Researcher: The target is a DUF4145 domain-containing protein, possibly just one domain of it. The site is a mostly helical surface, with hydrophobic side chains flanked by charged ones, and the binder is a 67-residue minibinder with two helices joined by a loop.

Target sequence: MKGSIWSEGRIIPGTKTGEKLEGLSDEIEAAYEEARSCFSINAFTACELVCRKILMHIGVDKGAEEGKNFISYLNYLEEKGYITPIIKEWADLIREIGNQSTHELIPPDENRTKATLMFTMELLRIIYEMQHVASKFKKNE

Starting binder: MSDEKIEEILSKFEKDEESTREFAKFLRENPNPSYPKSSVDEVADFFEDYFLDFMENQIRKILRERR

The two are predicted to dock like this:
């Protein structure tokens, strides 16, 4: 038995973990949807690896010139006030969890992966969706 | 910038508040050795109590910076 959504007899639309977000680049959106899909079929190692890929790519997308690593980008976001120290610490833990998954042969449990995926979603909301939505209202002035 | 516009933007994230409260509850109910408990508690408190205030402040900052 795989312990998947299928053990409950069906997949219901709108029950996929995480929410659809606005304002993502095509590349990040595809990766985020991939992470959600991995989680829905209990591919927990893959989900955590994709979440790490997303976090590393945020650094490339948002701070490639100044910070060559994820931590430098997080420090920049905190300095600008887009994240708090608590959010920065949690984002770094997600990166570390993803690194651990590259070395682990045994898949992580569902709850660790769910936490990783959900916080990745919340970070994307803060970094991309909030600015996208707010900028739409500015343009409509 | 009008308070009406800010409230309209915030209304989009009000449904997200329910999701973040559920996430905070999940974090507290499902401890994991990979995530230190003190960090989990701080993040859960943030999502339970401060998320909308944080989002409002960020929205006001974004709208003000484009003036």
């Amino acid at each position: 038995m795989k312990g998947s959504i299928w053990s409950e007899g069906r997949i219901i639309p709108g029950t996929k973990t995480g929410e659809k977000l606005e304002g993502l680049s095509d590349e990040i959106e595809a990766a985020y949807e991939e992470a959600r899909s991995c989680f829905s079929i209990n591919a927990f190692t893959a989900c955590e690896l994709v979440c790490r890929k997303i976090l590393m790519h945020i650094g490339v997308d948002k701070g490639a010139e100044e910070g060559k690593n994820f931590i430098s980008y997080l420090n920049y976001l905190e300095e600008k006030g887009y994240i708090t120290p608590i959010i920065k610490e949690w984002a770094d833990l997600i990166r570390e969890i993803g690194n651990q998954s590259t070395h682990e042969l045994i898949p992580p449990d569902e709850n660790r992966t769910k936490a990783t995926l959900m916080f990745t979603m919340e970070l994307l909301r803060i970094i991309y969706e909030m600015q996208h939505v707010a900028s739409k209202f500015k343009k409509n002035e | 910038m009008s308070d009406e516009k800010i409230e309209e933007i915030l209304s989009k994230f009000e449904k997200d508040e329910e999701s973040t409260r559920e996430f905070a509850k999940f974090l507290r109910e499902n401890p994991n050795p990979s995530y230190p408990k003190s960090s989990v508690d701080e993040v859960a408190d943030f999502f339970e109590d401060y998320f909308l205030d944080f989002m409002e402040n960020q929205i006001r900052k974004i709208l003000r910076e484009r003036r």

Modeller: The structures and binding changes here all come from computation, not observation. Each round is compared with the template, the best design up to that point.

Researcher: What does F47Q do in the first round?

Modeller: It is expected to reduce affinity sharply. Binder Phe47, in the second helix, lies against target Phe119 and Glu122. With glutamine, the complex cannot be placed reliably. A polar amide is presumably a poor substitute for a broad ring beside the target's phenylalanine.

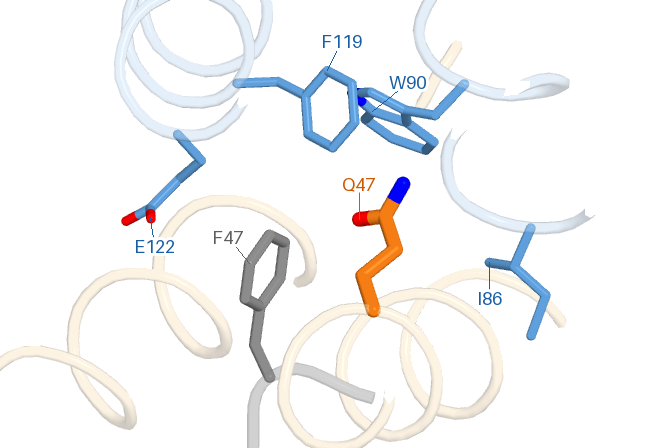
F47Q near target Phe119 and Glu122, with the old side chain gray, the new one orange and target residues blue. The close-ups each come from a single predicted structure, whose polar contacts are dashed; the text follows the consensus of the predictions, so the two can differ.

Researcher: And D16M?

Modeller: That is computed to be very unfavorable. Binder Asp16, in the first helix, forms a salt bridge with target Arg125, though it also sits near the like charges of target Glu19 and Glu129. Methionine removes both attraction and repulsion, and no dependable pose emerges. In this template, the lost bridge may matter more.

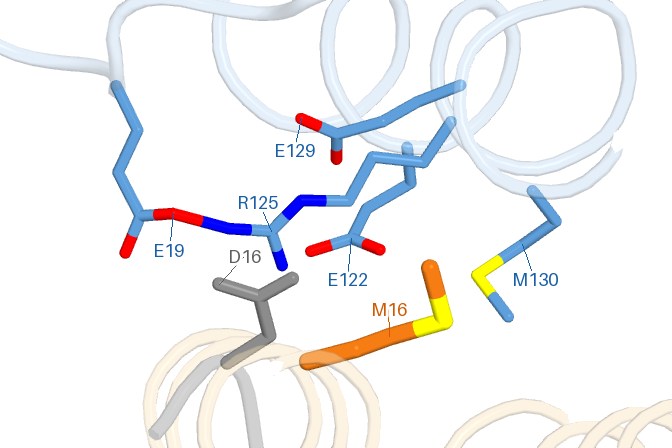
D16M with target Glu19, Arg125 and Glu129.

Researcher: How does F26V fare?

Modeller: It is expected to be a weaker binder. The ring of binder Phe26, in the first helix, covers target Asn111, Lys114 and Ala115. Valine is still hydrophobic but probably too short to span them, and its placement is uncertain.

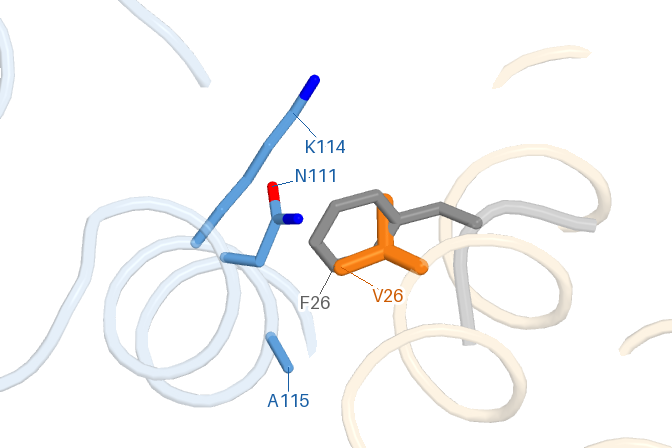
F26V beside target Asn111, Lys114 and Ala115.

Researcher: What about F26E?

Modeller: Glutamate is expected to hurt badly. It could in principle pair with target Lys114, but no trustworthy arrangement supports that. The patch seems to need nonpolar cover, which suits target Ala115 and the hydrocarbon stem of the lysine.

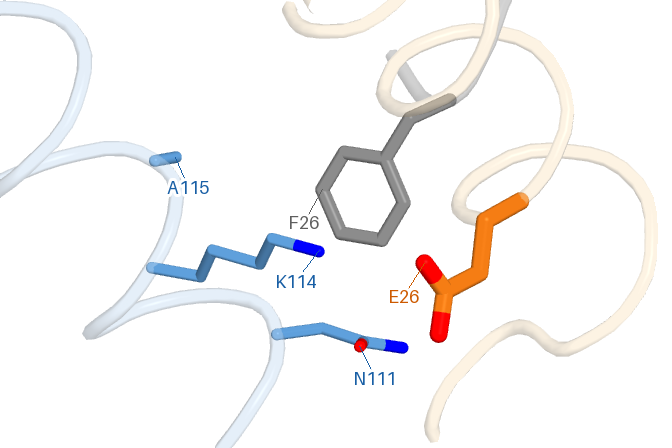
F26E with target Asn111, Lys114 and Ala115.

Researcher: What comes of K5Y+L27F+F54W?

Modeller: The combination is far inferior by the score. In the template's first helix, Lys5 meets target Phe137 and Glu141, and Leu27 meets target Trp90. In the second, Phe54 touches target Ile126. All the replacements are bulkier aromatics, so crowding is plausible, but the pose is unresolved and no single change can be blamed.

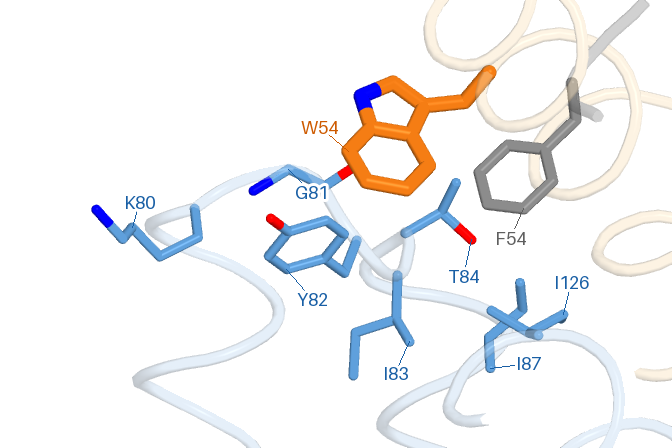
F54W overlaid on the template's pose, near target Thr84, Ile87 and Ile126.

Researcher: And I9Y+K12R+F13Y?

Modeller: Together they are expected to reduce affinity greatly. Along the binder's first helix, Ile9 rests against target Phe137, Lys12 against target Val133, and Phe13 against target Glu129, Met130 and Val133. The variant has no reliable fit. Added bulk and hydroxyl groups may suit this largely greasy stretch poorly, though their effects cannot be separated.

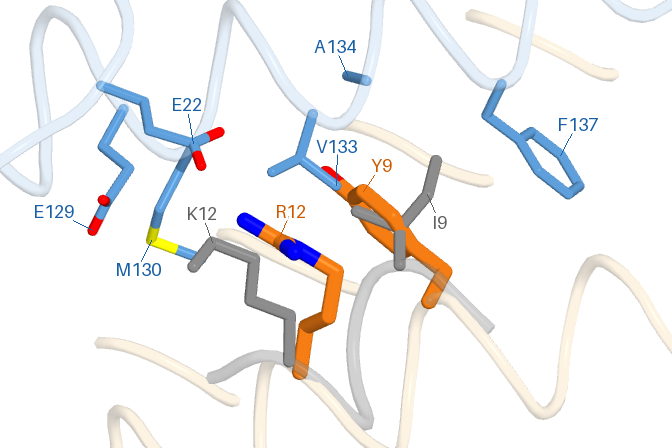
I9Y and K12R near target Glu22, Val133 and Phe137.

Researcher: How about F47L?

Modeller: Leucine is computed to be highly unfavorable, and the model cannot settle on a complex. Since glutamine also fares poorly here, hydrophobicity alone seems insufficient. Target Phe119 and Glu122 probably need the reach and flat face of the binder's ring.

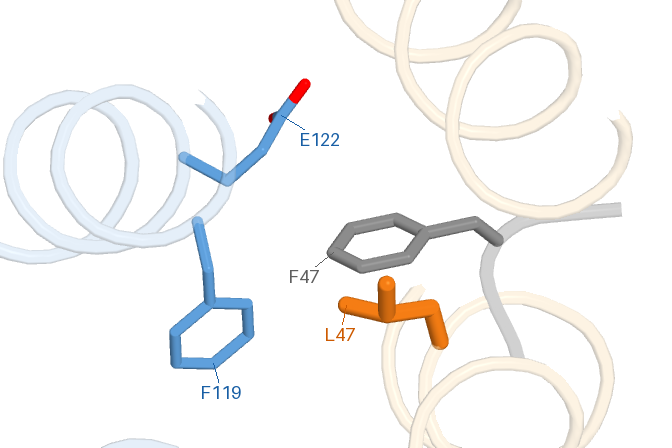
F47L overlaid on the template's pose, beside target Phe119 and Glu122.

Researcher: What happens with K61L?

Modeller: It is expected to be a much weaker binder. Binder Lys61, late in the second helix, donates a hydrogen bond to the backbone of target Lys80. Leucine's side chain cannot do that, which may be why the docking becomes uncertain.

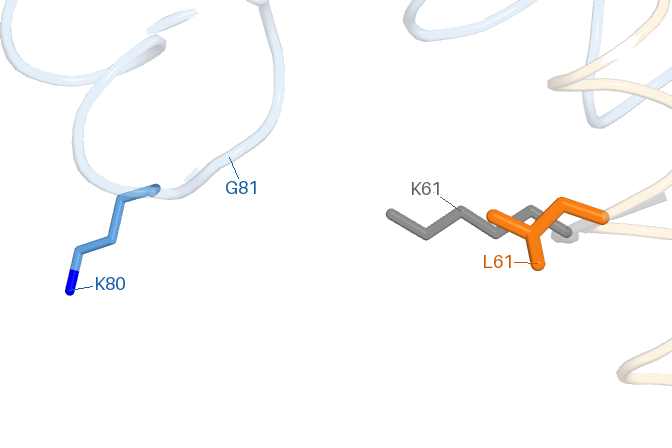
K61L with target Lys80 and Gly81.

Researcher: And I9H?

Modeller: That is expected to hurt considerably. Binder Ile9 offers target Phe137 a purely nonpolar surface. Histidine is more polar and differently shaped, so it probably matches that ring less well, although no credible pose shows where it goes.

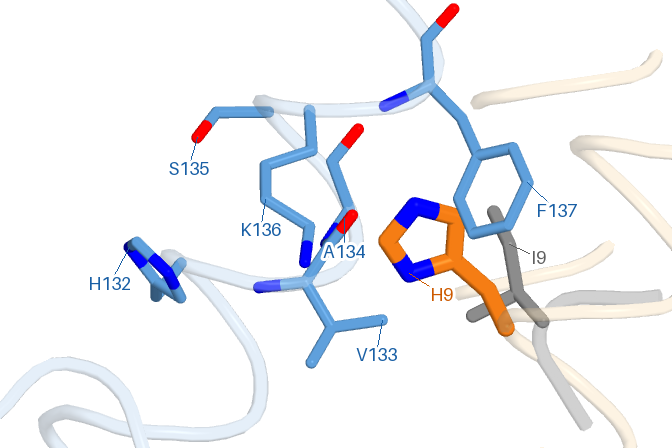
I9H overlaid on the template's pose, near target Val133, Lys136 and Phe137.

Researcher: What does I62T give?

Modeller: A design far inferior by the score. Binder Ile62, near the end of the second helix, nestles against target Met130, Gln131 and Ala134. Threonine keeps the branched shape but puts a hydroxyl into a mostly nonpolar contact. That may be the cost, though the new contacts cannot be established.

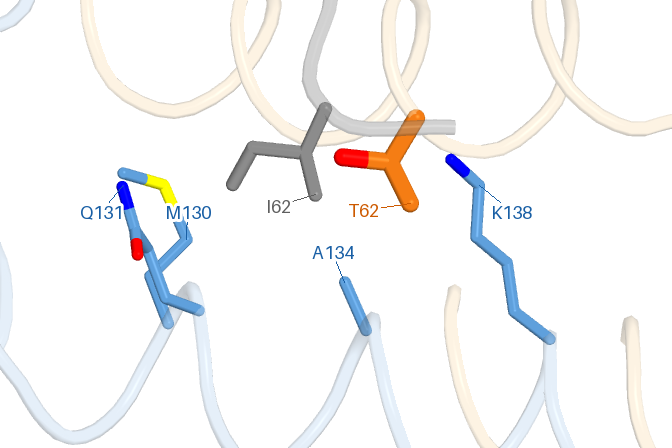
I62T overlaid on the template's pose, with target Met130, Gln131 and Ala134.

Researcher: How does F26N compare?

Modeller: It is expected to reduce affinity steeply, leaving the binding mode undefined. All the replacements for binder Phe26 give up its broad cover of target Asn111, Lys114 and Ala115. Valine costs less than glutamate or asparagine, suggesting that both size and nonpolar character count. The starting design is still the template.

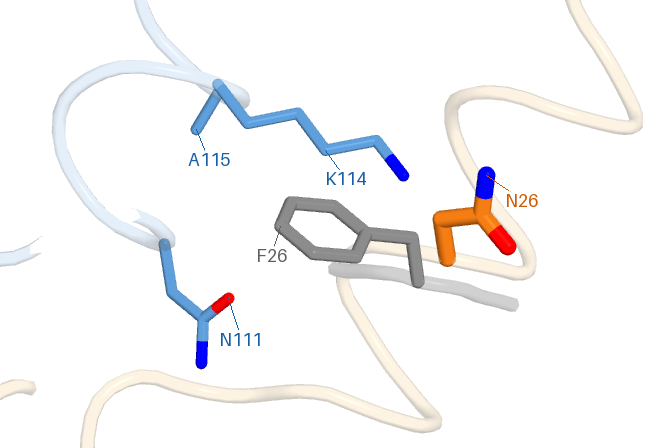
F26N overlaid on the template's pose, beside target Asn111, Lys114 and Ala115.

Researcher: What about K15R+D16M+M55Q?

Modeller: This set is expected to enhance affinity, and it becomes the template. In the first helix, binder Lys15 has no steady partner, whereas Arg15 forms a salt bridge with target Glu19. Binder Met16 lies along target Arg125, Glu129 and Val133, without aspartate's salt bridge or its repulsions. In the second helix, Gln55 gives up methionine's contact with target Met130. Binder Lys12 also comes close to the like charge of target Lys136.

Researcher: But D16M alone is computed to be unfavorable.

Modeller: Yes, so its effect depends on the accompanying changes. Perhaps the new salt bridge makes up for the old one, but neither K15R nor M55Q is tested separately, so the credit belongs to the set.

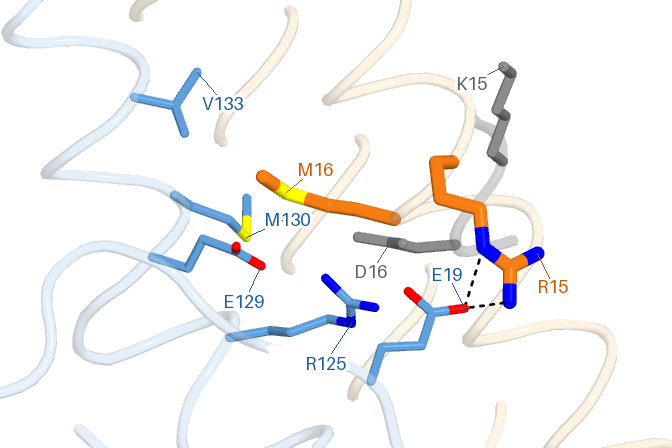
K15R and D16M with target Glu19, Arg125, Glu129 and Val133.

Researcher: What does T20V do to this template?

Modeller: It is computed to be strongly unfavorable. Binder Thr20, in the first helix, hydrogen-bonds to target Glu122. Valine is about the same size but has a methyl in place of the hydroxyl, and yields no convincing pose. The likely problem is a carboxylate deprived of its partner.

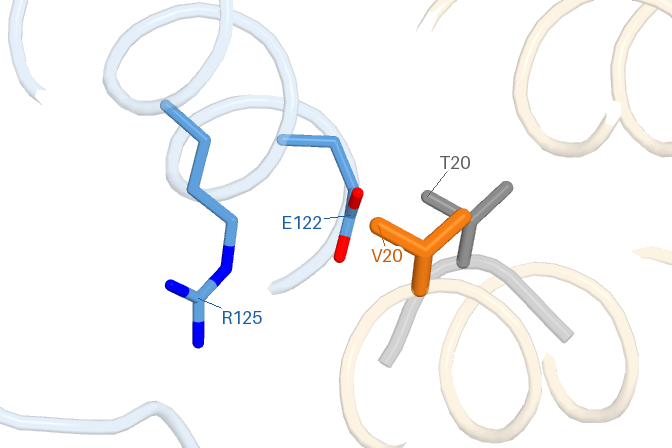
T20V overlaid on the template's pose, near target Glu122 and Arg125.

Researcher: And F13Q?

Modeller: Glutamine is expected to make a far weaker binder. In this template, binder Phe13 sits over target Val133 and Ala134. Those small nonpolar side chains offer an amide no hydrogen bonds, which may explain why the variant finds no clear position.

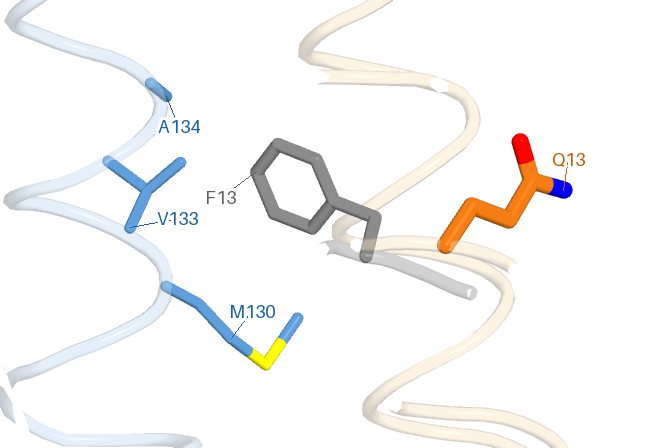
F13Q overlaid on the template's pose, with target Met130, Val133 and Ala134.

Researcher: How does F51L fare?

Modeller: It is expected to help, and is carried forward. Binder residue 51, in the second helix, touches target Met130 both as phenylalanine and as leucine. The smaller side chain may fit more comfortably, but the contacts themselves do not explain the gain.

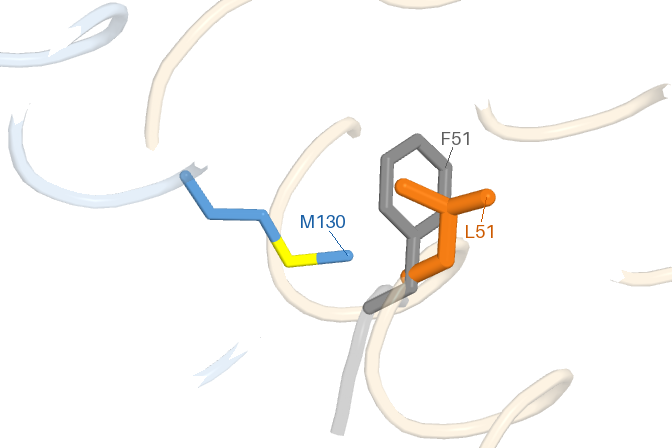
F51L beside target Met130.

Researcher: What about F23Y?

Modeller: It is expected to reduce affinity substantially. Binder Phe23, in the first helix, presses against target Met118, Phe119 and Glu122. Tyrosine keeps those neighbours, reaches target Ala115 and hydrogen-bonds to its backbone. Elsewhere, though, binder Lys12 loses target Val133, binder Phe26 loses target Met118, and binder Phe47 loses target Leu123. Making room for the hydroxyl seems to shift the binder, costing more than the new bond repays.

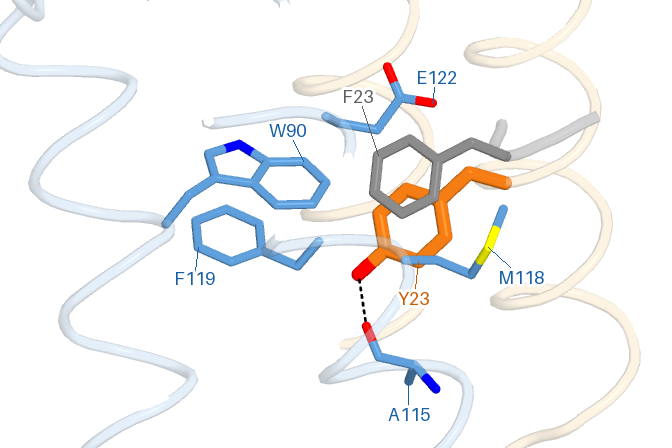
F23Y among target Ala115, Met118, Phe119 and Glu122.

Researcher: And I62V?

Modeller: Valine is superior by the score and is kept. By now binder Ile62 faces target Phe137. Valine retains that contact, and binder Leu63 joins it, perhaps because the shorter side chain lets the helix settle closer. Unlike threonine, valine stays wholly nonpolar, although the two changes are made in different templates.

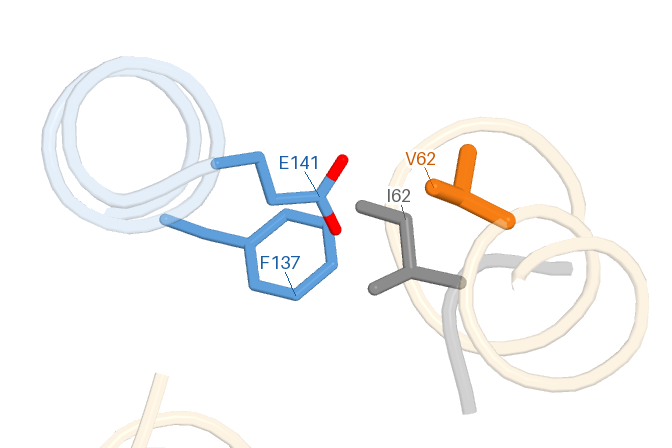
I62V near target Phe137 and Glu141, with the old binder laid onto the new pose.

Researcher: Which design is best overall?

Modeller: The one carrying K15R+D16M+F51L+M55Q+I62V. It is expected to be a much stronger binder than the start, and its interface is predicted with confidence.

Final binder: MSDEKIEEILSKFERMEESTREFAKFLRENPNPSYPKSSVDEVADFFEDYLLDFQENQIRKVLRERR

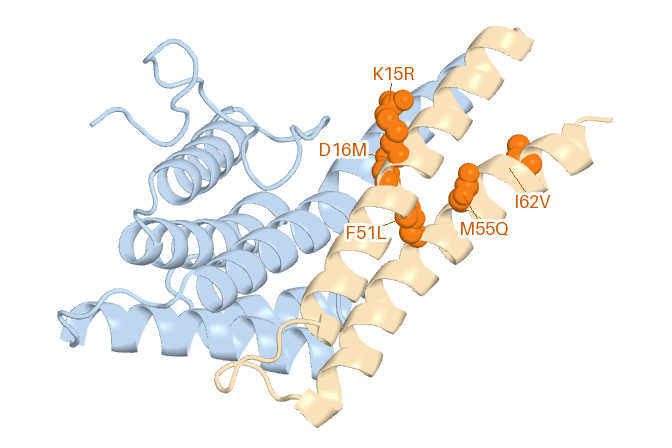
The final complex, with the target pale blue, the binder pale orange and side chains that differ from the start as orange spheres.

Researcher: So what does this target want from a binder?

Modeller: The predictions favor phenylalanine at binder positions 23 and 47, around target Phe119 and Glu122, at 26, over target Asn111, Lys114 and Ala115, and at 13, against target Met130 and Val133. They favor aliphatic side chains at binder 9 and 62, against target Phe137, and at 51, against target Met130. Binder Leu27, Tyr35, Val40 and Val43 also surround target Trp90, though none is tested alone.

Among polar contacts, the predictions favor a hydroxyl at binder 20, where threonine bonds to target Glu122 and Arg125. Binder Lys61 is preferred to leucine in the starting design, though it has no steady contact in the final one. Met16 is favored only in company with Arg15 and Gln55, and the salt bridge from Arg15 does not persist in the final model.

They disfavor shrinking the rings at binder 13, 26 and 47, putting polar groups into the nonpolar contacts, and adding a hydroxyl at binder 23, even when it gains a hydrogen bond.